User: The target is transcription elongation factor GreA from Eubacteriales.

Target sequence: MYNYLTKEAIDKLKEEIEHRKVVVRRKINEDLKEARAQGDLSENFEYKAAKRDRAHNESRIRYLEKMIRTAKIIKDTISEDQVGIGKTVYLKFPKEKESEAFNIVTTIEADPMNNKISIESPLGSAIYKHTSGDRVAVKSPEGQYYVEIEGVE

Starting minibinder: SEEEEIRELLRRLRSPDREEGIDAAVYLFFRLAGVPPSPPRADAFRALLRQMDPEEGFFFLWDEVERIRAQ

This is the structural model for those sequences.
């Protein structure tokens, strides 16, 4: 498994880490302090929510630091008509009448429900460097399927 | 039943087999969010979760469910 990032993505991760350490952590500490000040309600939902937020923030910081530490810089030359990071790709799936637009992104930017897929996913890796008109097989744990690349922008 | 299916998925989520846990997490996400699975989305989620610690994966999926339900 690979963790490819651009220099720009790494810079954005560093900014998020700093924000989470300086701003978000401080806010959560204030929320915990306020929840405790409510007296015998220390077992209340506000206290539990603040503790959950702290766990989430610390987990996110650890994850982002790991992504930077293990990152490999993407240096591939991608032509204007090739699928690569930063492109919008129009894909037609079997049994679909119309194509769907996908944004090709780095792993940390992935958002599958909004069609932002990384080049490390099965779909992303299969179509990487392909051009409009190509029909590409995608290998999945659930079986193989094909997609047609109808456009790259 | 739906409750029994969810209970089985929760059992698999605790599996020492990392891939079994990831697969269970993806199925739980689709069921809880009310979104029909599709091979490209299921694969994309599995690929993303493989790079996360289990705790970060849990928070990521939880936030995603909340976001979809708020729509």

All structures and outcomes here come from computed predictions, not measurements.

Does L48I in the binder help or hurt?

Advisor: It helps greatly in the prediction. The starting design has no reliable placement on the target, whereas this variant docks with I48, in helix 3, against target A110 and P112. Isoleucine branches closer to the backbone than leucine, which may suit this small nonpolar patch. L48I becomes the running best.

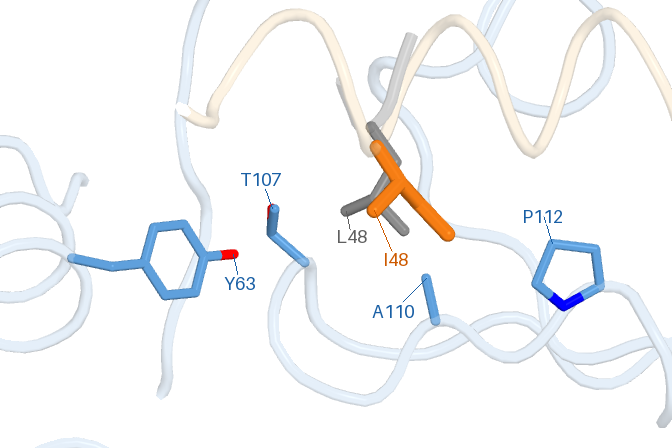
L48I near target Y63, T107, A110 and P112, with the old side chain gray, the new one orange and target residues blue. The close-ups each come from a single predicted structure, whose polar contacts are dashed; the text counts only contacts that most of the models share.

User: Tell me whether the F45N variant gains or loses affinity.

Advisor: It is predicted to lose a great deal. Binder F45, in helix 3, rests on target P112 and M113, and with asparagine no convincing complex emerges. A small polar amide is probably a poor replacement for a ring covering nonpolar surface.

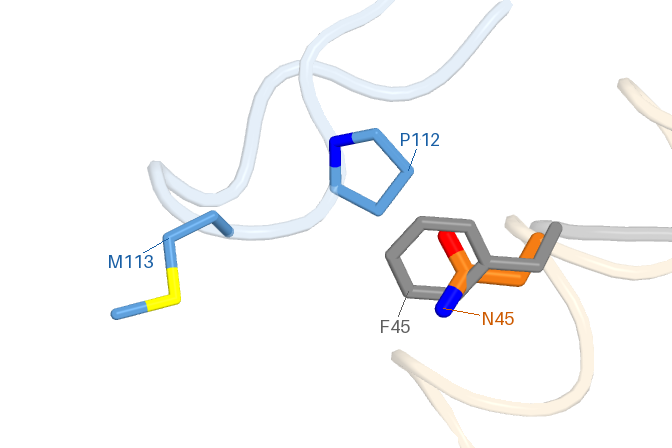
F45N beside target P112 and M113.

User: Could F59Y weaken the interaction?

Advisor: Yes, it probably weakens predicted binding, so F59 stays. Either ring, in helix 4, lies against target A55, H56 and S59. Elsewhere, binder Q51 leaves target M1, and binder E55 loses its contact with target S59 and its salt bridge to R62. The added hydroxyl may shift the binder a little.

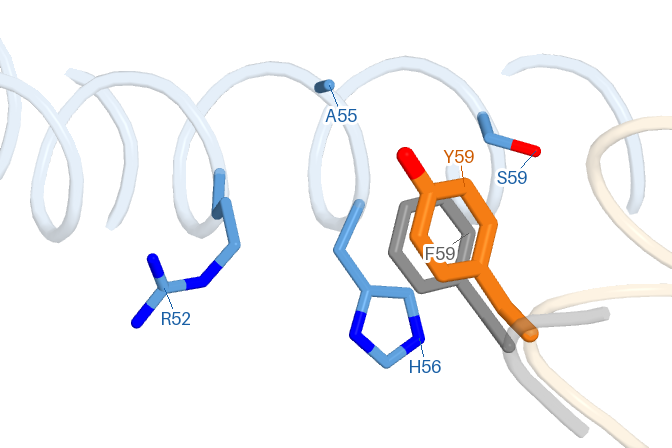
F59Y with target R52, A55, H56 and S59.

User: How would you describe the impact of D23R on binding?

Advisor: Strongly negative, as modelled. Binder D23, in helix 2, sits near the similarly charged target E142, so arginine might seem attractive. Yet it only grazes target P141 and E142, and binder E55 loses its contacts with target S59 and R62. The charge reversal earns no new salt bridge, though that hardly explains so large a drop.

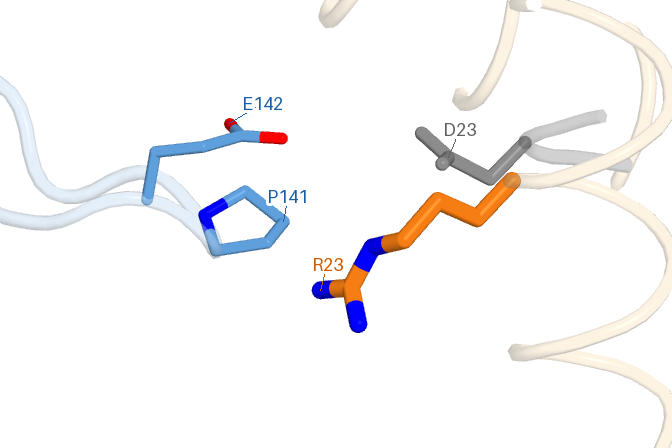
D23R near target P141 and E142.

User: True or false: relative to the running best, A44F+F59N would favor binding.

Advisor: False; it is expected to disfavor binding heavily. Binder A44, in helix 3, touches target P112, while F59 covers target A55, H56 and S59. The variant has no dependable docking. Crowding at 44, loss of the ring at 59, or both could be responsible.

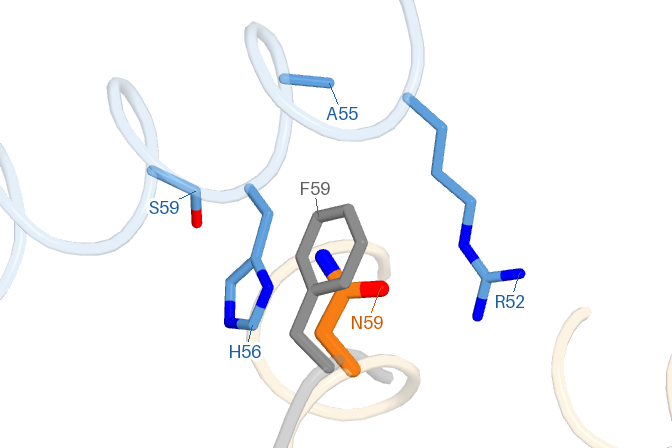
F59N with target R52, A55, H56 and S59, with the variant overlaid on the earlier pose.

User: What does V35W do to affinity for the target?

Advisor: It sharply reduces predicted affinity. V35 sits in a binder loop against target M113, and with tryptophan the binder no longer finds a clear position. Both residues are hydrophobic, so size or shape is the likelier problem.

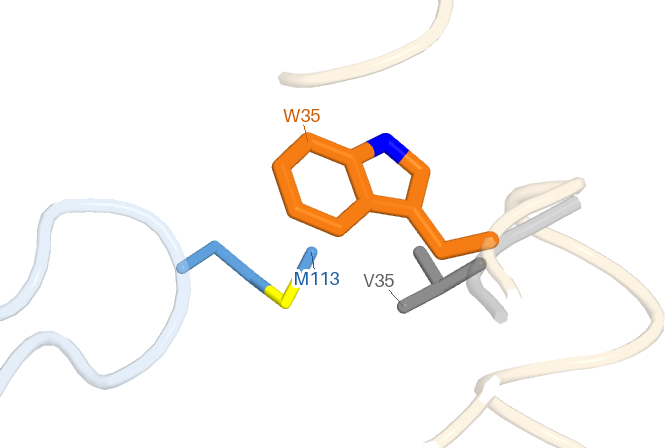
V35W beside target M113.

User: Does I6R help or hurt?

Advisor: It helps predicted binding. Binder I6, in helix 1, has no consistent target contact, while R6 lies near target R52, another positive charge. Binder R50 also leaves target M1, Q51 loses a hydrogen bond to the target Y2 backbone, and R67 loses its salt bridge to target D111. These contacts do not explain the gain. The running best is now L48I+I6R.

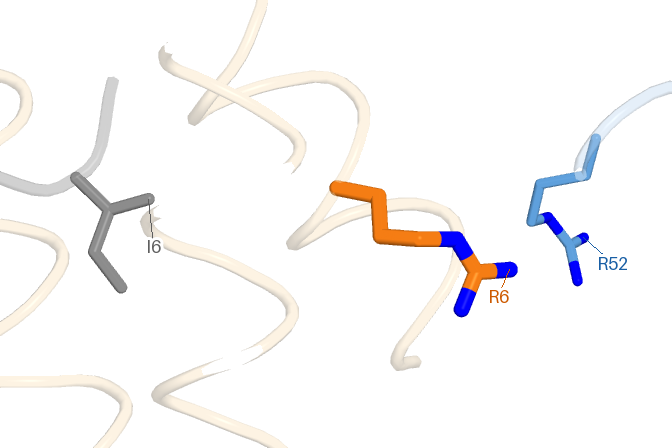
I6R near target R52, with the earlier binder overlaid on the variant's pose.

User: With R6 in place, tell me whether V35W gains or loses affinity.

Advisor: It again loses heavily in the prediction. The valine's contact with target M113 gives way to an uncertain complex, suggesting that the helix 1 substitution makes no extra room at this loop.

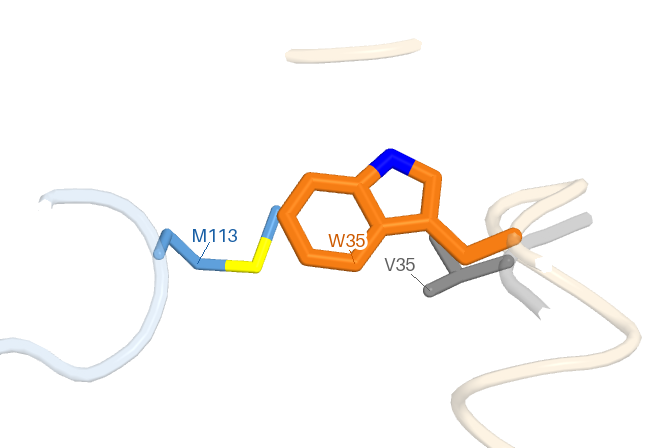
V35W and target M113.

User: Could R41T+D43F weaken the interaction?

Advisor: Yes, the modelled interaction is far weaker. In helix 3, binder R41 lies against target M113, while D43 touches target P122 and hydrogen bonds to S140, despite the nearby negative E142. The variant cannot be placed reliably. Threonine has less reach and phenylalanine cannot make that hydrogen bond, but their effects cannot be separated here.

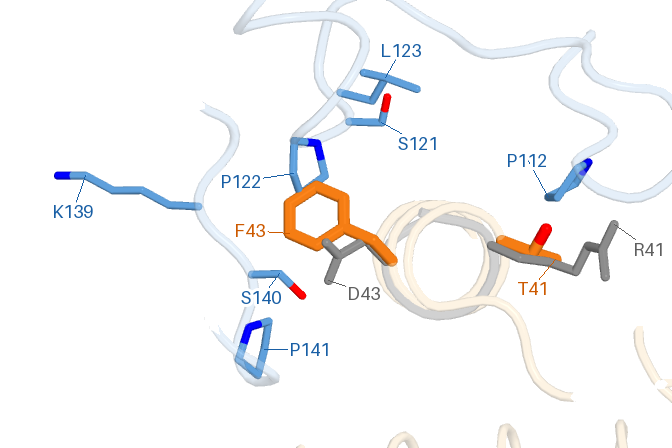
R41T+D43F overlaid on the earlier pose, near target P112, S121, P122, S140 and P141.

User: How would you describe the impact of A44G?

Advisor: Very negative, by prediction. Alanine's methyl group sits on target P112, which glycine only brushes. Binder Y27 also loses its hydrogen bond to target E142, although binder R6 and D23 move away from like charges on the target. Glycine may cost both packing and helix stability.

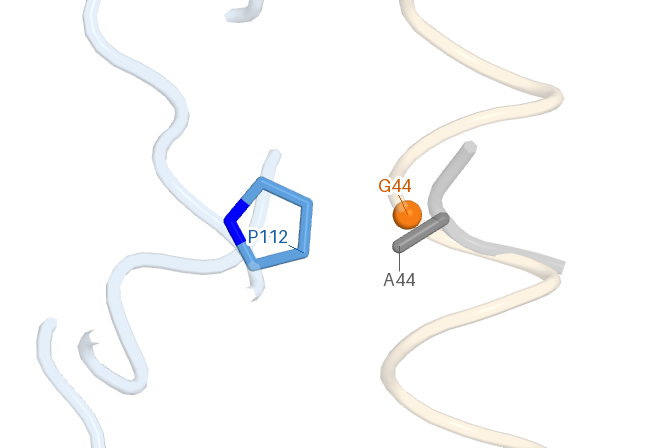
A44G beside target P112.

User: True or false: E56L would favor binding over the running best.

Advisor: False; computed binding is much worse. Binder E56, in helix 4, hydrogen bonds to target S59 and the R60 backbone, forms a salt bridge with R60 and leans on Y63. Leucine touches the same residues but makes none of those polar bonds. Binder P40 gains contact with target F102, and R41 with target E100 and N115, while binder Y27 and P39 lose target E142. The new contacts apparently cannot replace the glutamate's network.

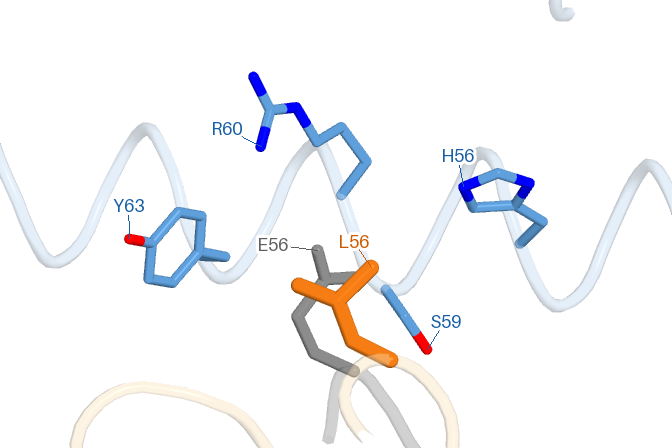
E56L with target H56, S59, R60 and Y63.

User: What does R46A do to affinity?

Advisor: It leaves predicted affinity about the same, and the running best stands. Binder R46, in helix 3, touches target P141 and forms a salt bridge with E142. Alanine keeps neither contact, and binder P39 also leaves E142. Binder D43 is no longer close to that negative charge, which may offset the losses.

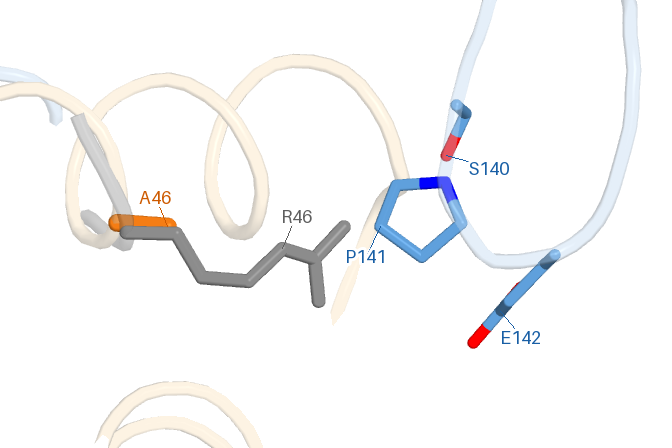
R46A near target S140, P141 and E142.

User: Does F29L help or hurt?

Advisor: It hurts badly in the model. Binder F29, in helix 2, makes no lasting target contact, yet leucine leaves the docking unresolved. Interface contacts do not explain this; the ring may support the binder's own fold.

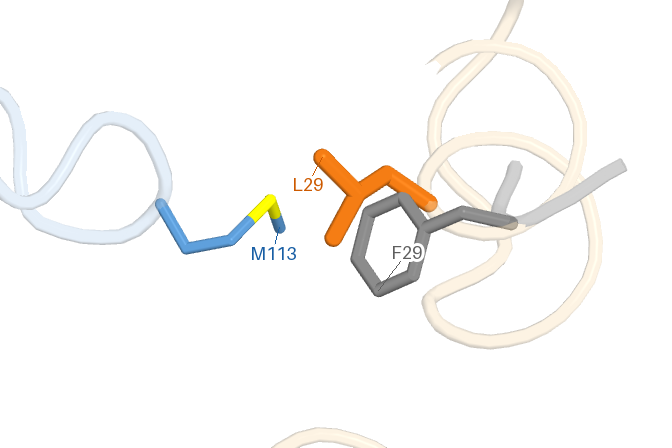
F29L overlaid on the earlier pose, with target M113.

User: Tell me whether R50M gains or loses affinity.

Advisor: Neither; predicted affinity is about unchanged, and R50 stays. Neither side chain holds a steady target contact from this helix 3 position. Binder P39 loses target E142 and Y145, and P40 also loses Y145, at little apparent cost.

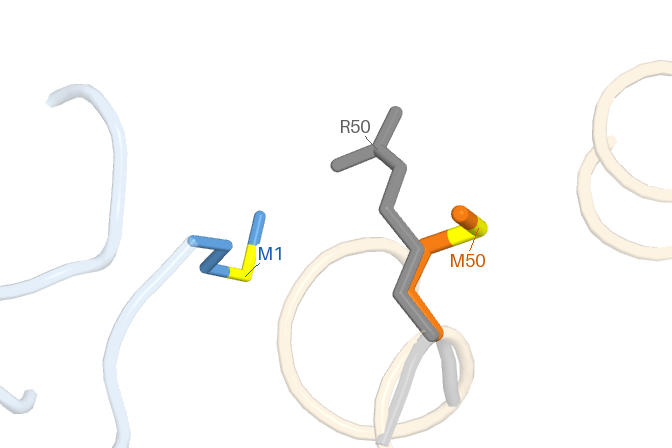
R50M near target M1.

User: Could D43Q+R46L weaken the interaction?

Advisor: Yes, it is predicted to weaken it severely. Binder D43 engages target P122 and S140, and R46 engages target P141 and E142; the variant has no settled binding mode. Since R46A is tolerated, suspicion falls on D43Q, but neither of these substitutions is tested alone.

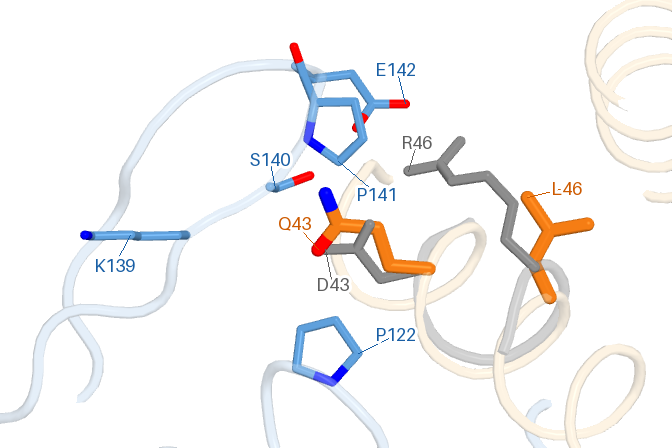
D43Q+R46L overlaid on the earlier pose, with target P122, K139, S140, P141 and E142.

User: How would you describe the impact of Y27H?

Advisor: Negligible, as computed, so Y27 is kept. From helix 2, it hydrogen bonds to target E142. The shorter histidine makes no persistent contact, and binder P39 also leaves E142. As with R46A, a bond to this target glutamate seems dispensable.

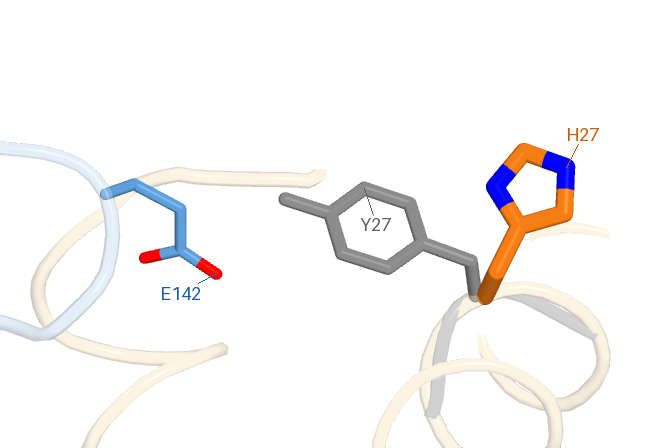
Y27H near target E142.

User: True or false: I48A+Q51R would favor binding.

Advisor: False; predicted binding falls steeply. In helix 3, binder I48 sits on target A110 and P112, while Q51 touches target M67 and hydrogen bonds through its backbone to K66. The variant yields no trustworthy complex. Alanine may leave a gap, and arginine may fit poorly near the positive K66, but either could dominate.

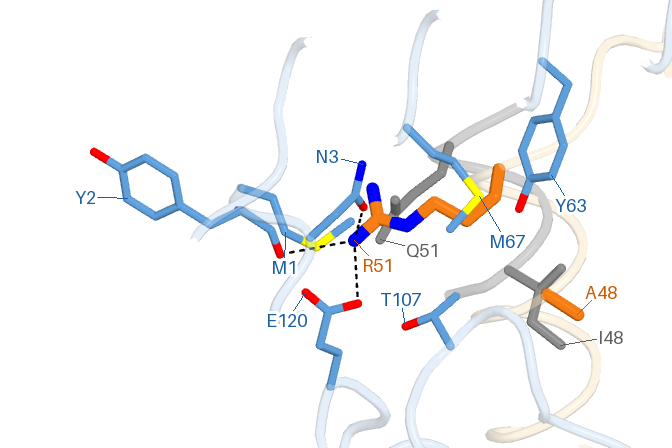
I48A+Q51R with target M1, Y2, N3, Y63, M67, T107 and E120.

User: What does M52I do to affinity?

Advisor: It greatly reduces expected affinity. Binder M52, in the loop between helices 3 and 4, lies on target Y63, and with isoleucine the placement becomes uncertain. Flexible methionine may fit against the ring in a way that a stiffer, branched side chain cannot.

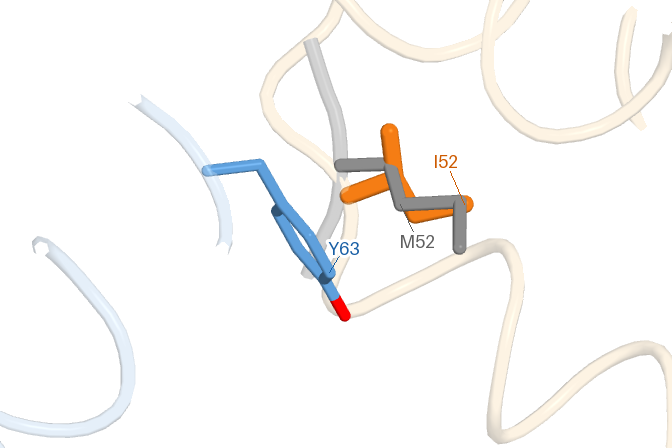
M52I beside target Y63.

User: Does A44G+A47V help or hurt?

Advisor: It helps predicted binding and becomes the running best. Binder G44 again only skims target P112. Further along helix 3, A47 touches just target S121, whereas valine also reaches T107 and E120. Binder R50 regains target M1, and D43 packs less against target S140 while keeping its hydrogen bond. Because A44G alone is strongly unfavorable, valine's broader packing probably drives the gain. Whether glycine helps valine fit or remains a cost is unknown, since A47V is not tested alone.

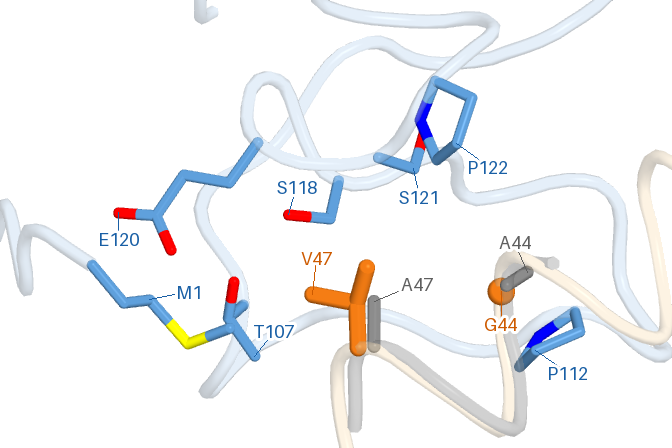
A44G+A47V with target M1, T107, P112, E120 and S121.

User: Which design is best overall?

Advisor: The one carrying I6R+A44G+A47V+L48I. It has a confidently modelled interface and is predicted to bind far better than the start.

Final sequence: SEEEERRELLRRLRSPDREEGIDAAVYLFFRLAGVPPSPPRADGFRVILRQMDPEEGFFFLWDEVERIRAQ

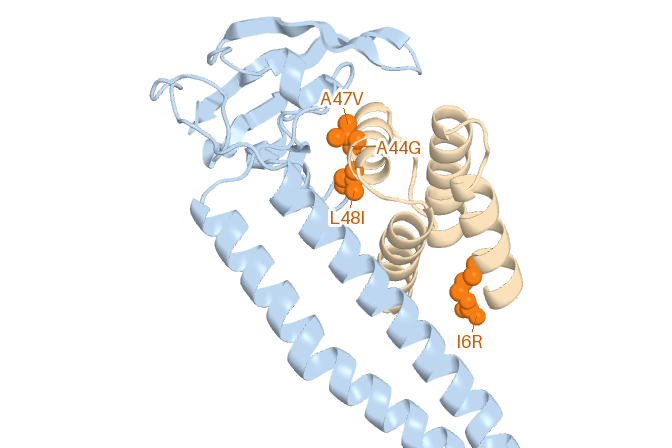
The whole final complex, with the target pale blue, the binder pale orange and side chains that differ from the start as orange spheres.

User: What does this target want from a binder?

Advisor: The predictions favor closely fitted nonpolar side chains along helix 3: F45 on target P112 and M113, I48 on target A110 and P112, and V47 against target T107, E120 and S121. In the flanking loops, they favor compact V35 on target M113 and flexible M52 on target Y63. In helix 4, they favor E56 for its polar bonds to target S59 and R60, and probably phenylalanine at 59.

Binder D43, bonded to target S140, looks worth keeping, though the evidence comes only from paired substitutions. Binder R6 and F29 are favored for reasons the contacts do not reveal, while positions 27, 46 and 50 tolerate the replacements tried.

On the binder, the predictions argue against tryptophan at 35, arginine at 23, a small polar residue at 45, isoleucine at 52, a nonpolar replacement for E56, and glycine at 44 without valine at 47.